# Substitutions in a minibinder against Pediococcus acetyl-CoA carboxylase

The target was acetyl-CoA carboxylase from Pediococcus, possibly a single domain of it.

Target sequence: MNKQQELTLINQRIETLFNVSKFNTQFWIVIVNDIYDHSYNIFFSEQRRGQRERSIPIHTLEKYTLIDLEEIVRGLQQRWKFTIKFIQFENQLWPTSQKVIQKKRRRDE

Starting binder: SLDVDFLRRVFESDEVRSAAANKRSGIFVFTDDDGDEVVVEIDNGDIEFLPLGDGRLRVFAFARFRSRGEEETVWFSFEVRLQ

Structure prediction before any mutation:
């Protein structure tokens, strides 16, 4: 599968899960850098008010570079307005934009 | 960040993988290379499965690592072959 086919599949699965009629529910995407398995894992996350967050796995990107992921993320951002959260990308920059990928989450200091 | 070799030891352990693959909560204790006790907790609500077809399943989990009053969450995944 190539990058465009991957993006098409991801968009299709998001469309299946996204429900504009869902009352009091927030949606976002989570992308995890799986440093153990050398992959990018993509989740559709939702949280209905007063309930625990659900993170539903929708796709795994294997054998892609960070440059490839940057292109896929840009495509997701063009299609969807909800937030994309990045986990385990600490101290990494997008190769093209040179922007920080993950916000720092340490508040203990 | 956590040491990759330590994370590999945790995530390749029979007890952690068995708990994740069976969607079971667990609390596990490991000793890091400095001799410090690290408590690893997985809640079954933090485990998800993605069928890949042809008898393969991708198991996703995130684990809470606690040591010396600090907590980190690490997301991991692995494949299992059902038959």
């Amino acid at each position: 599968m190539n990058k465009q086919q991957e993006l098409t599949l991801i968009n299709q699965r998001i469309e299946t899960l996204f429900n504009v009629s869902k009352f009091n529910t927030q949606f976002w995407i989570v992308i995890v850098n799986d440093i153990y398995d050398h992959s990018y894992n993509i989740f559709f996350s939702e949280q209905r008010r007063g309930q625990r967050e659900r993170s539903i796995p929708i796709h795994t990107l294997e054998k892609y570079t960070l440059i490839d992921l940057e292109e896929i993320v840009r495509g997701l951002q063009q299609r969807w307005k909800f937030t994309i959260k990045f986990i385990q990308f600490e101290n990494q920059l997008w190769p093209t934009s040179q922007k920080v990928i993950q916000k720092k989450r340490r508040r203990d200091e | 960040s956590l040491d990759v070799d330590f994370l590999r030891r945790v995530f390749e352990s029979d007890e952690v993988r068995s708990a994740a693959a069976n969607k079971r909560s667990g609390i596990f204790v490991f000793t890091d290379d400095d001799g410090d006790e690290v408590v690893v907790e997985i809640d079954n609500g933090d485990i998800e499965f993605l069928p890949l077809g042809d008898g393969r399943l991708r198991v996703f989990a995130f684990a809470r690592f606690r040591s010396r009053g600090e907590e980190e969450t690490v997301w991991f995944s692995f494949e299992v072959r059902l038959q």

Nothing here was measured experimentally; all structures and binding outcomes are computational predictions.

## Round 1: positions 8 and 45

With R to K at position 8 and G to E at position 45, the binder's predicted affinity rose far above that of the starting design. In the first helix, K8 packed against target Y36, which arginine had only grazed. In a loop, E45 settled against target R52, which glycine had hardly reached. Either closer fit may have helped, and this variant became the reference for the next comparison.

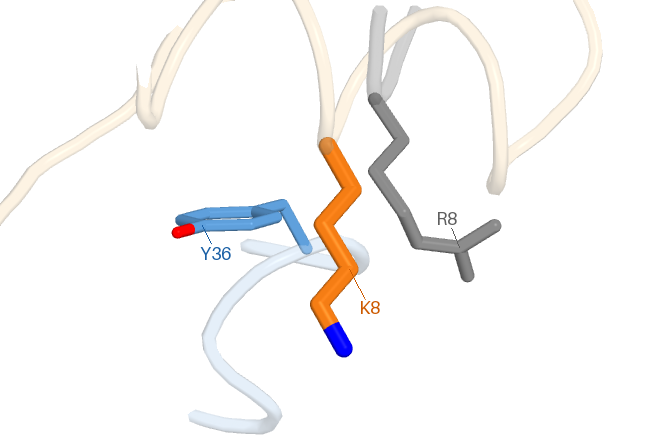
R to K at position 8 beside target Y36, with the old side chain gray, the new one orange and the target blue. Dashes in these pictures mark polar contacts in a single prediction; the text counts only contacts that most of the models share.

## Round 2: positions 48 and 77

Once E to F at position 48 and S to Q at position 77 were made, the binder was predicted to bind far more loosely. In the reference, E48 on strand 3 paired with target R54 and lay against P57, while binder S77 on strand 5 hydrogen-bonded to target D34 and N41. The variant had no reliable pose, so crowding by the longer glutamine was only a possibility. Neither substitution was kept.

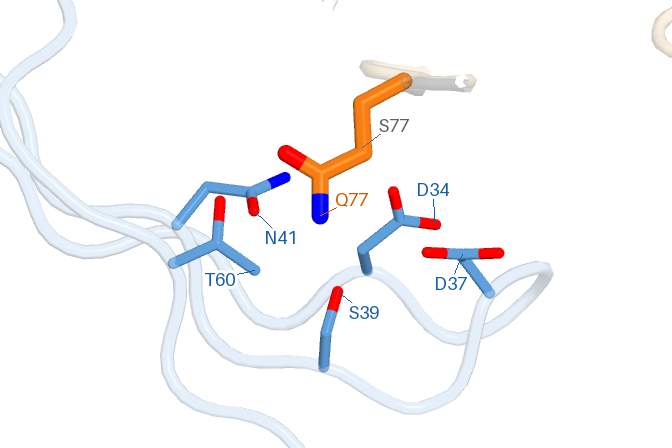
S to Q at position 77, overlaid on the reference pose near target D34, S39 and N41.

## Round 3: positions 45, 48 and 60

The call for E to D at position 45, E to W at position 48 and F to I at position 60 was that predicted binding went up. W48 gave up glutamate's salt bridge to target R54, but covered target F43 and P57 and hydrogen-bonded to the backbone of S55. On strand 4, I60 stayed against target N41 and F43 while releasing P57, perhaps making room for the indole.

Binder L50 also gained contact with target H59, while binder D45 and D46 no longer engaged target R52. Better nonpolar packing plausibly outweighed the lost charge pairs. All three substitutions entered the reference.

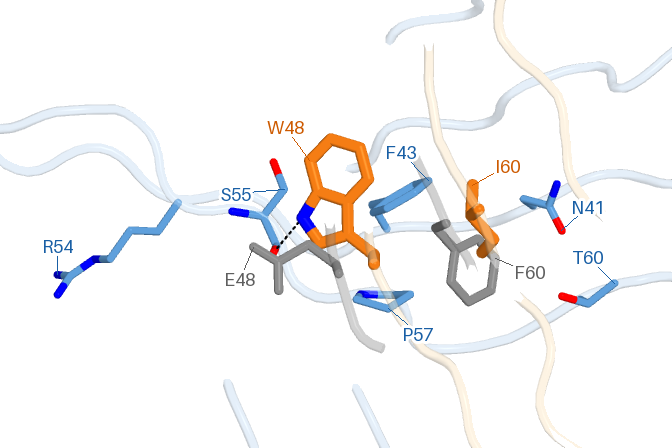
F to I at position 60 and E to W at position 48, with target N41, F43, R54, S55 and P57.

## Round 4: positions 48, 51 and 57

W to F at position 48, P to D at position 51 and L to A at position 57 were expected to weaken the complex. F48 still covered target F43 and P57, but had no ring NH to donate to the target S55 backbone. Binder positions 51 and 57 made no lasting target contact before or after, though changing them could have disturbed the binder's own sheet. The reference stayed.

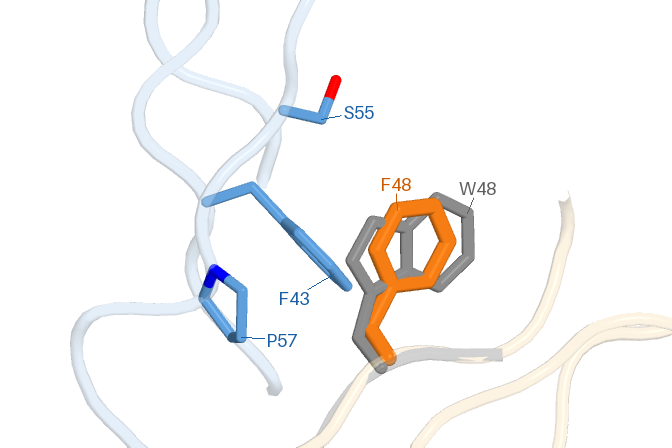
W to F at position 48, with target F43, S55 and P57.

## Round 5: positions 11, 50 and 77

Swapping in F to S at position 11, L to F at position 50 and S to A at position 77 left a far weaker predicted binder, which was dropped. Binder F11 had rested on target Y36, and binder L50 on target P57, I58 and H59. Alanine removed the hydroxyl facing target D34 and N41. The variant could not be placed confidently, and any of these changes might have been responsible.

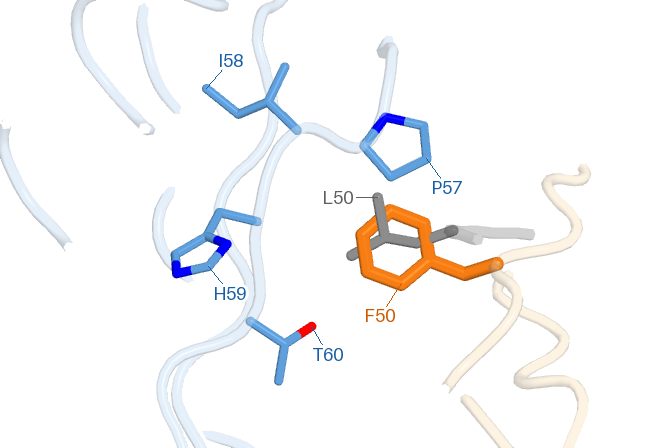
L to F at position 50, with target P57, I58, H59 and T60.

## Round 6: positions 48, 55 and 74

With W to Q at position 48, G to K at position 55 and V to I at position 74, computed affinity sank far below the reference. Q48 preserved the contacts with target F43, P57 and S55, although with much less nonpolar surface. I74 only brushed target Y36, where valine had packed, and K55 in a binder loop found no steady partner. These modest differences did not fully explain so large a loss. Nothing was carried forward.

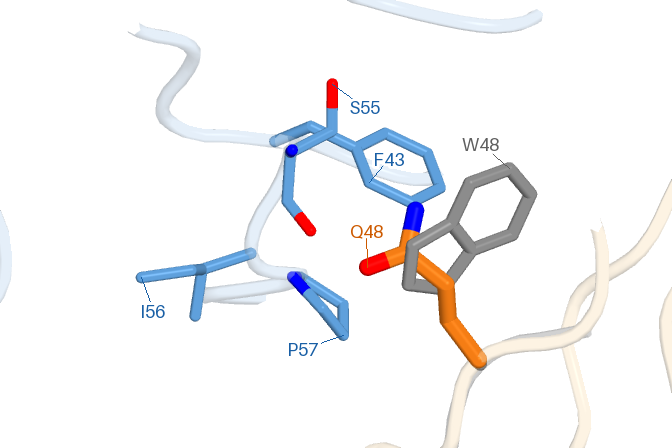
W to Q at position 48, with target F43, S55, I56 and P57.

## Round 7: positions 60 and 75

After I to Y at position 60 and W to L at position 75, the modelled binder held the target far more loosely. Y60 reached target P57 and hydrogen-bonded to T60. On strand 5, L75 retained the backbone hydrogen bond to target Q88 but lost tryptophan's packing against I87 and Q88. Contacts with target Y36 and H59 also fell away. Leucine may have been too small for its patch, or tyrosine too bulky beside binder W48. The reference stood.

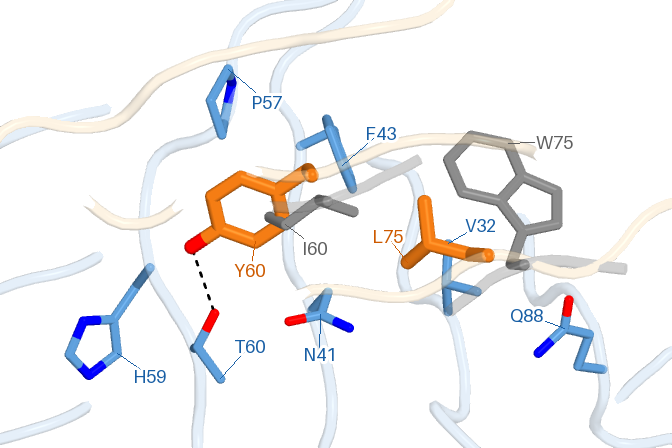
W to L at position 75 and I to Y at position 60, with target V32, F43, P57, T60 and Q88.

## Round 8: positions 58 and 79

For R to K at position 58 and E to R at position 79, predicted binding was up. On strand 4, K58 kept the salt bridges to target D37 and E62 and added hydrogen bonds to S39, N41 and T60. On strand 5, E79 had put a negative charge close to target E62, and R79 turned that likely repulsion into a salt bridge.

Around target Y36, binder E12 and R17 gained hydrogen bonds as V4, L7 and V74 lost their packing. Both substitutions joined the reference, with their separate contributions unknown.

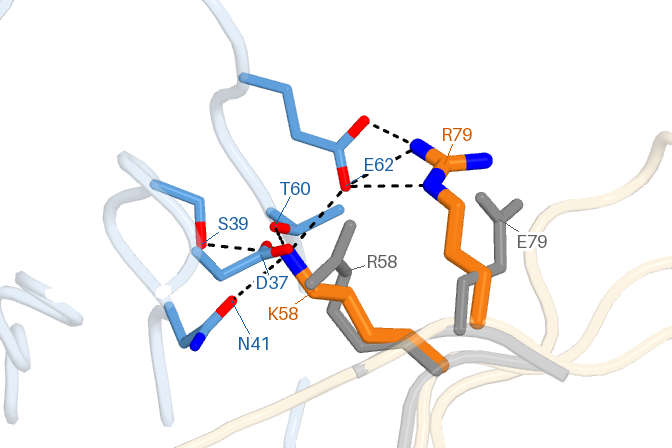
R to K at position 58 and E to R at position 79, with target D37, S39, N41, T60 and E62.

## Round 9: positions 48, 58 and 60

W to E at position 48, K to R at position 58 and I to F at position 60 were expected to weaken the complex. E48 paired with target R54 but lost F43 and the S55 backbone, while binder R58 lacked lysine's hydrogen bonds. Binder F60 reached target P57, and binder D46 paired with target R52. The added contacts apparently did not repay the losses, and the reference was retained.

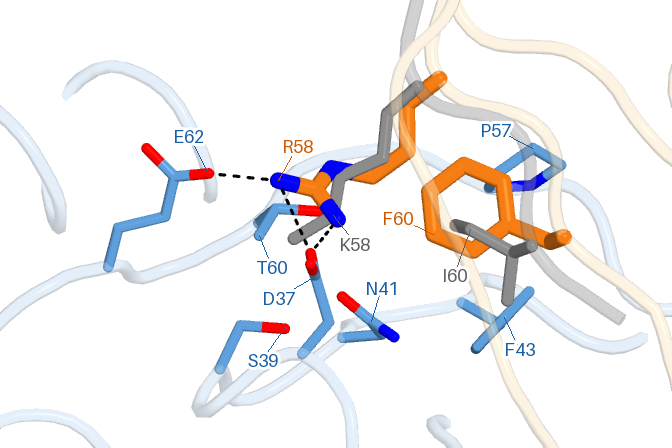
K to R at position 58 and I to F at position 60, with target D37, N41, F43, P57 and E62.

## Round 10: positions 45 and 77

Introducing D to Q at position 45 and S to N at position 77 gave a much weaker binder in the prediction. In the current reference, D45 formed a salt bridge with target R52, which neutral glutamine could not reproduce. Asparagine may have been too large for serine's place beside target D34 and N41, but there was no dependable pose to check. The variant was set aside.

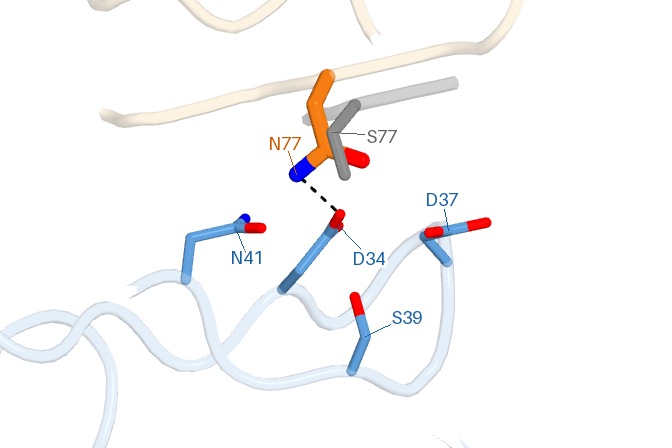
S to N at position 77, with target D34, D37, S39 and N41.

## Round 11: positions 48 and 60

With W to E at position 48 and I to F at position 60, predicted affinity fell below the reference. E48 touched only target P57. Binder F60 also reached that proline, while binder K58 lost its bond to target N41 and binder L50 left target T60. This repeated round 9 with lysine retained, suggesting that the W48 and I60 pair mattered in its own right. That pair stayed.

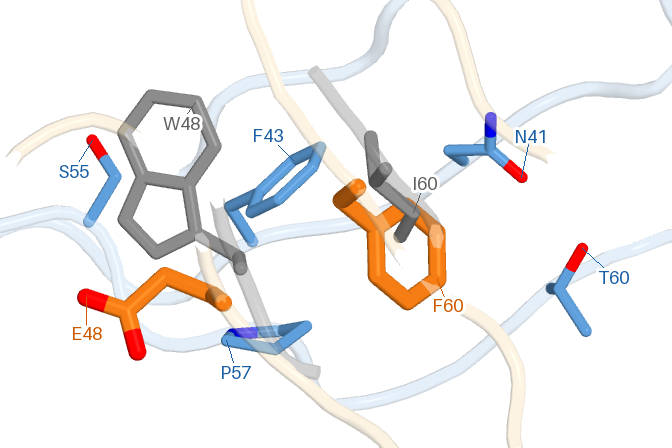
I to F at position 60 and W to E at position 48, with target N41, F43, S55 and P57.

## Round 12: positions 48 and 74

Once W to I at position 48 and V to L at position 74 were in place, modelled binding was far looser. I48 met target F43 and P57 but could not hydrogen-bond to S55. Binder L74 packed against target Q88, while binder W75 lost target I87 and binder S77 lost its bond to target N41. Strand 5 may therefore have been unsettled too. Neither substitution was kept.

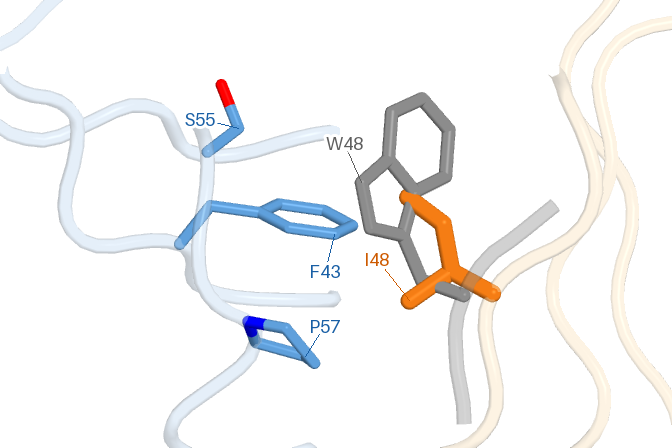
W to I at position 48, with target F43, S55 and P57.

## Round 13: positions 45, 48 and 58

The call for D to E at position 45, W to E at position 48 and K to R at position 58 was a steep drop in predicted binding. E45 preserved the salt bridge to target R52. The likelier costs were E48 losing target F43 and S55, and R58 losing the hydrogen bonds to target S39, N41 and T60. Unlike round 9, this variant had no aromatic ring at either 48 or 60, which may have deepened the loss. The reference remained.

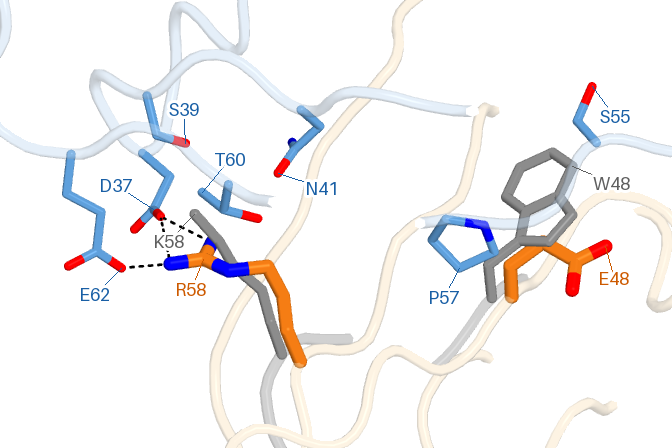
K to R at position 58 and W to E at position 48, with target D37, S39, N41, S55, P57 and E62.

## Round 14: positions 17, 48 and 75

R to K at position 17, W to F at position 48 and W to Y at position 75 were expected to weaken the complex greatly. The binder shifted, and its helical residues K8, E12 and K17 lost hold of target Y36. F48 lacked the bond to target S55. Y75 hydrogen-bonded to target D34 and N41 but gave up I87 and the backbone bond to Q88. New salt bridges elsewhere apparently did not compensate, and the variant was discarded.

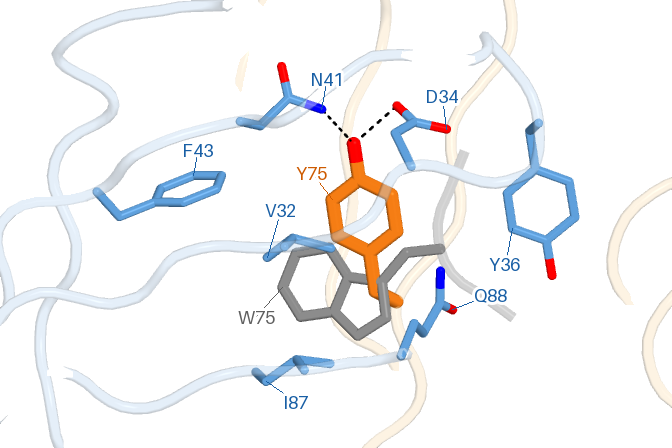
W to Y at position 75, with target V32, D34, N41, F43, I87 and Q88.

## Round 15: positions 48, 58 and 77

Swapping in W to Y at position 48, K to N at position 58 and S to V at position 77 left a far weaker predicted binder. The substitutions removed the indole over target F43, the charge near target D37 and E62, and the hydroxyl beside target D34. Branched, nonpolar valine seemed poorly suited to that last site, though no trustworthy pose emerged to show it. The reference was unchanged.

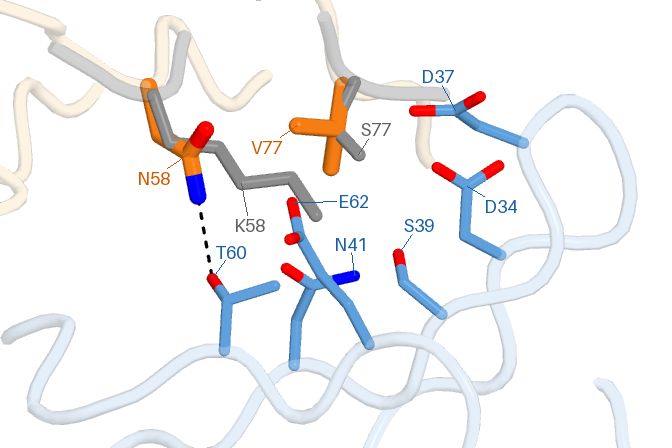
K to N at position 58 and S to V at position 77, with target D34, D37, N41 and E62.

## Round 16: positions 8, 60 and 79

With K to E at position 8, I to G at position 60 and R to M at position 79, computed affinity dropped below the reference. Each position lost its target partners: Y36 for position 8, N41 and F43 for 60, and E62 for 79. The pose moved, bringing binder D43 to target R52 and binder L52 to target E62, which may have cushioned the loss. The substitutions were not retained.

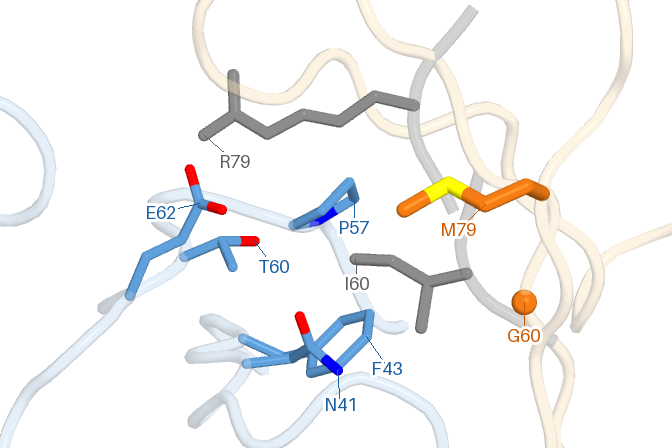
I to G at position 60 and R to M at position 79, with target N41, F43 and E62.

## Round 17: positions 58 and 74

After K to N at position 58 and V to H at position 74, the binder was predicted to bind about as before. N58 kept hydrogen bonds to target N41 and T60 but lost the salt bridges, while binder R56 picked up target E62. Where valine had skimmed target Q88, H74 hydrogen-bonded to target Y36, which binder E12 and R17 released. Gains and losses seemed to cancel, and the reference stayed.

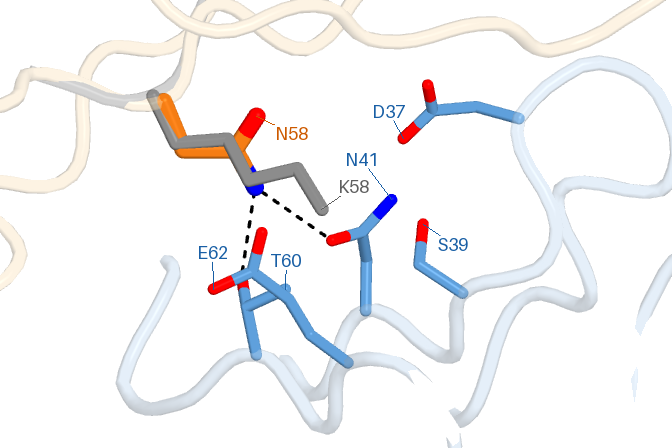
K to N at position 58, with target D37, S39, N41, T60 and E62.

## Round 18: positions 11, 12 and 60

For F to E at position 11, E to L at position 12 and I to L at position 60, predicted binding was sharply down. Binder F11 and E12 had held target Y36, and binder I60 had lain against target N41 and F43. Replacing an aromatic ring with a charge may have disrupted the first helix's packing, but without a reliable pose the cause remained open. The variant was dropped.

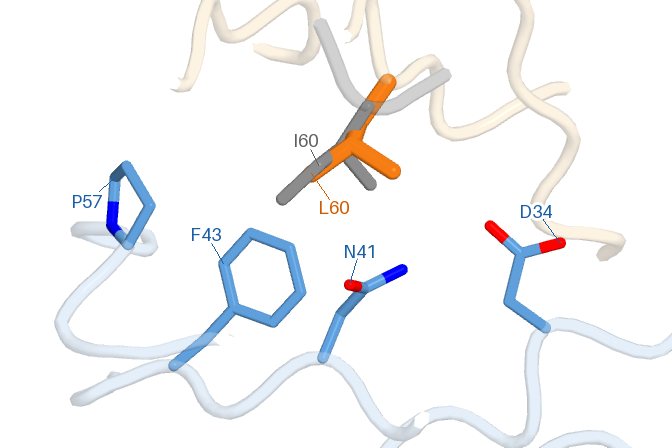
I to L at position 60, with target D34, N41, F43 and P57.

## The best design and what the predictions favor

The round 8 design ranked best overall, with a confidently modelled interface and predicted binding far above the start. It carried K8, D45, W48, K58, I60 and R79 in place of the starting residues.

Final binder: SLDVDFLKRVFESDEVRSAAANKRSGIFVFTDDDGDEVVVEIDNDDIWFLPLGDGRLKVIAFARFRSRGEEETVWFSFRVRLQ

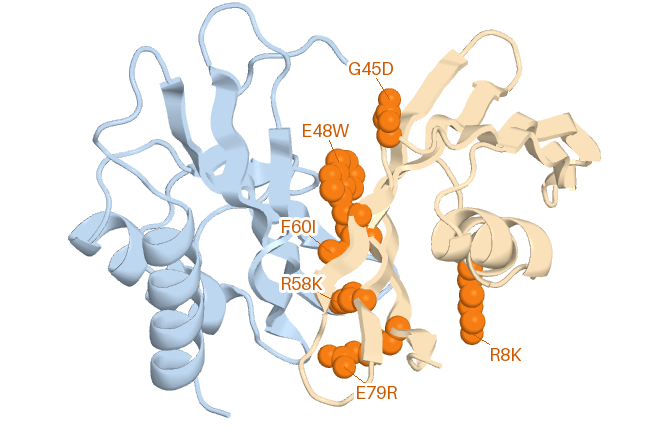
The whole final complex, with the target pale blue, the binder pale orange and side chains that differ from the start as orange spheres.

The predictions favor a binder sheet that covers the target's nonpolar strand residues. Tryptophan at 48 combines a broad surface over target F43 and P57 with a hydrogen bond to the S55 backbone. It goes with isoleucine at 60, leucine at 50 along target P57 to T60, and tryptophan at 75 across target V32, F43, I87 and Q88.

At the polar sites, they favor a small serine at 77 for target D34 and N41, and positive charge facing target D37 and E62. Binder K58 and R79 supplied that charge, although N58 was tolerated alongside H74. At the edges, binder K8, F11, E12 and R17 surrounded target Y36, and acidic binder D45 met target R52.

The predictions argue against shrinking either tryptophan, placing an acid beside target E62, or replacing binder S77 or F11. Every variant lacking either of those last two had no reliable pose. Because substitutions always came in groups, these preferences are inferred from recurring patterns.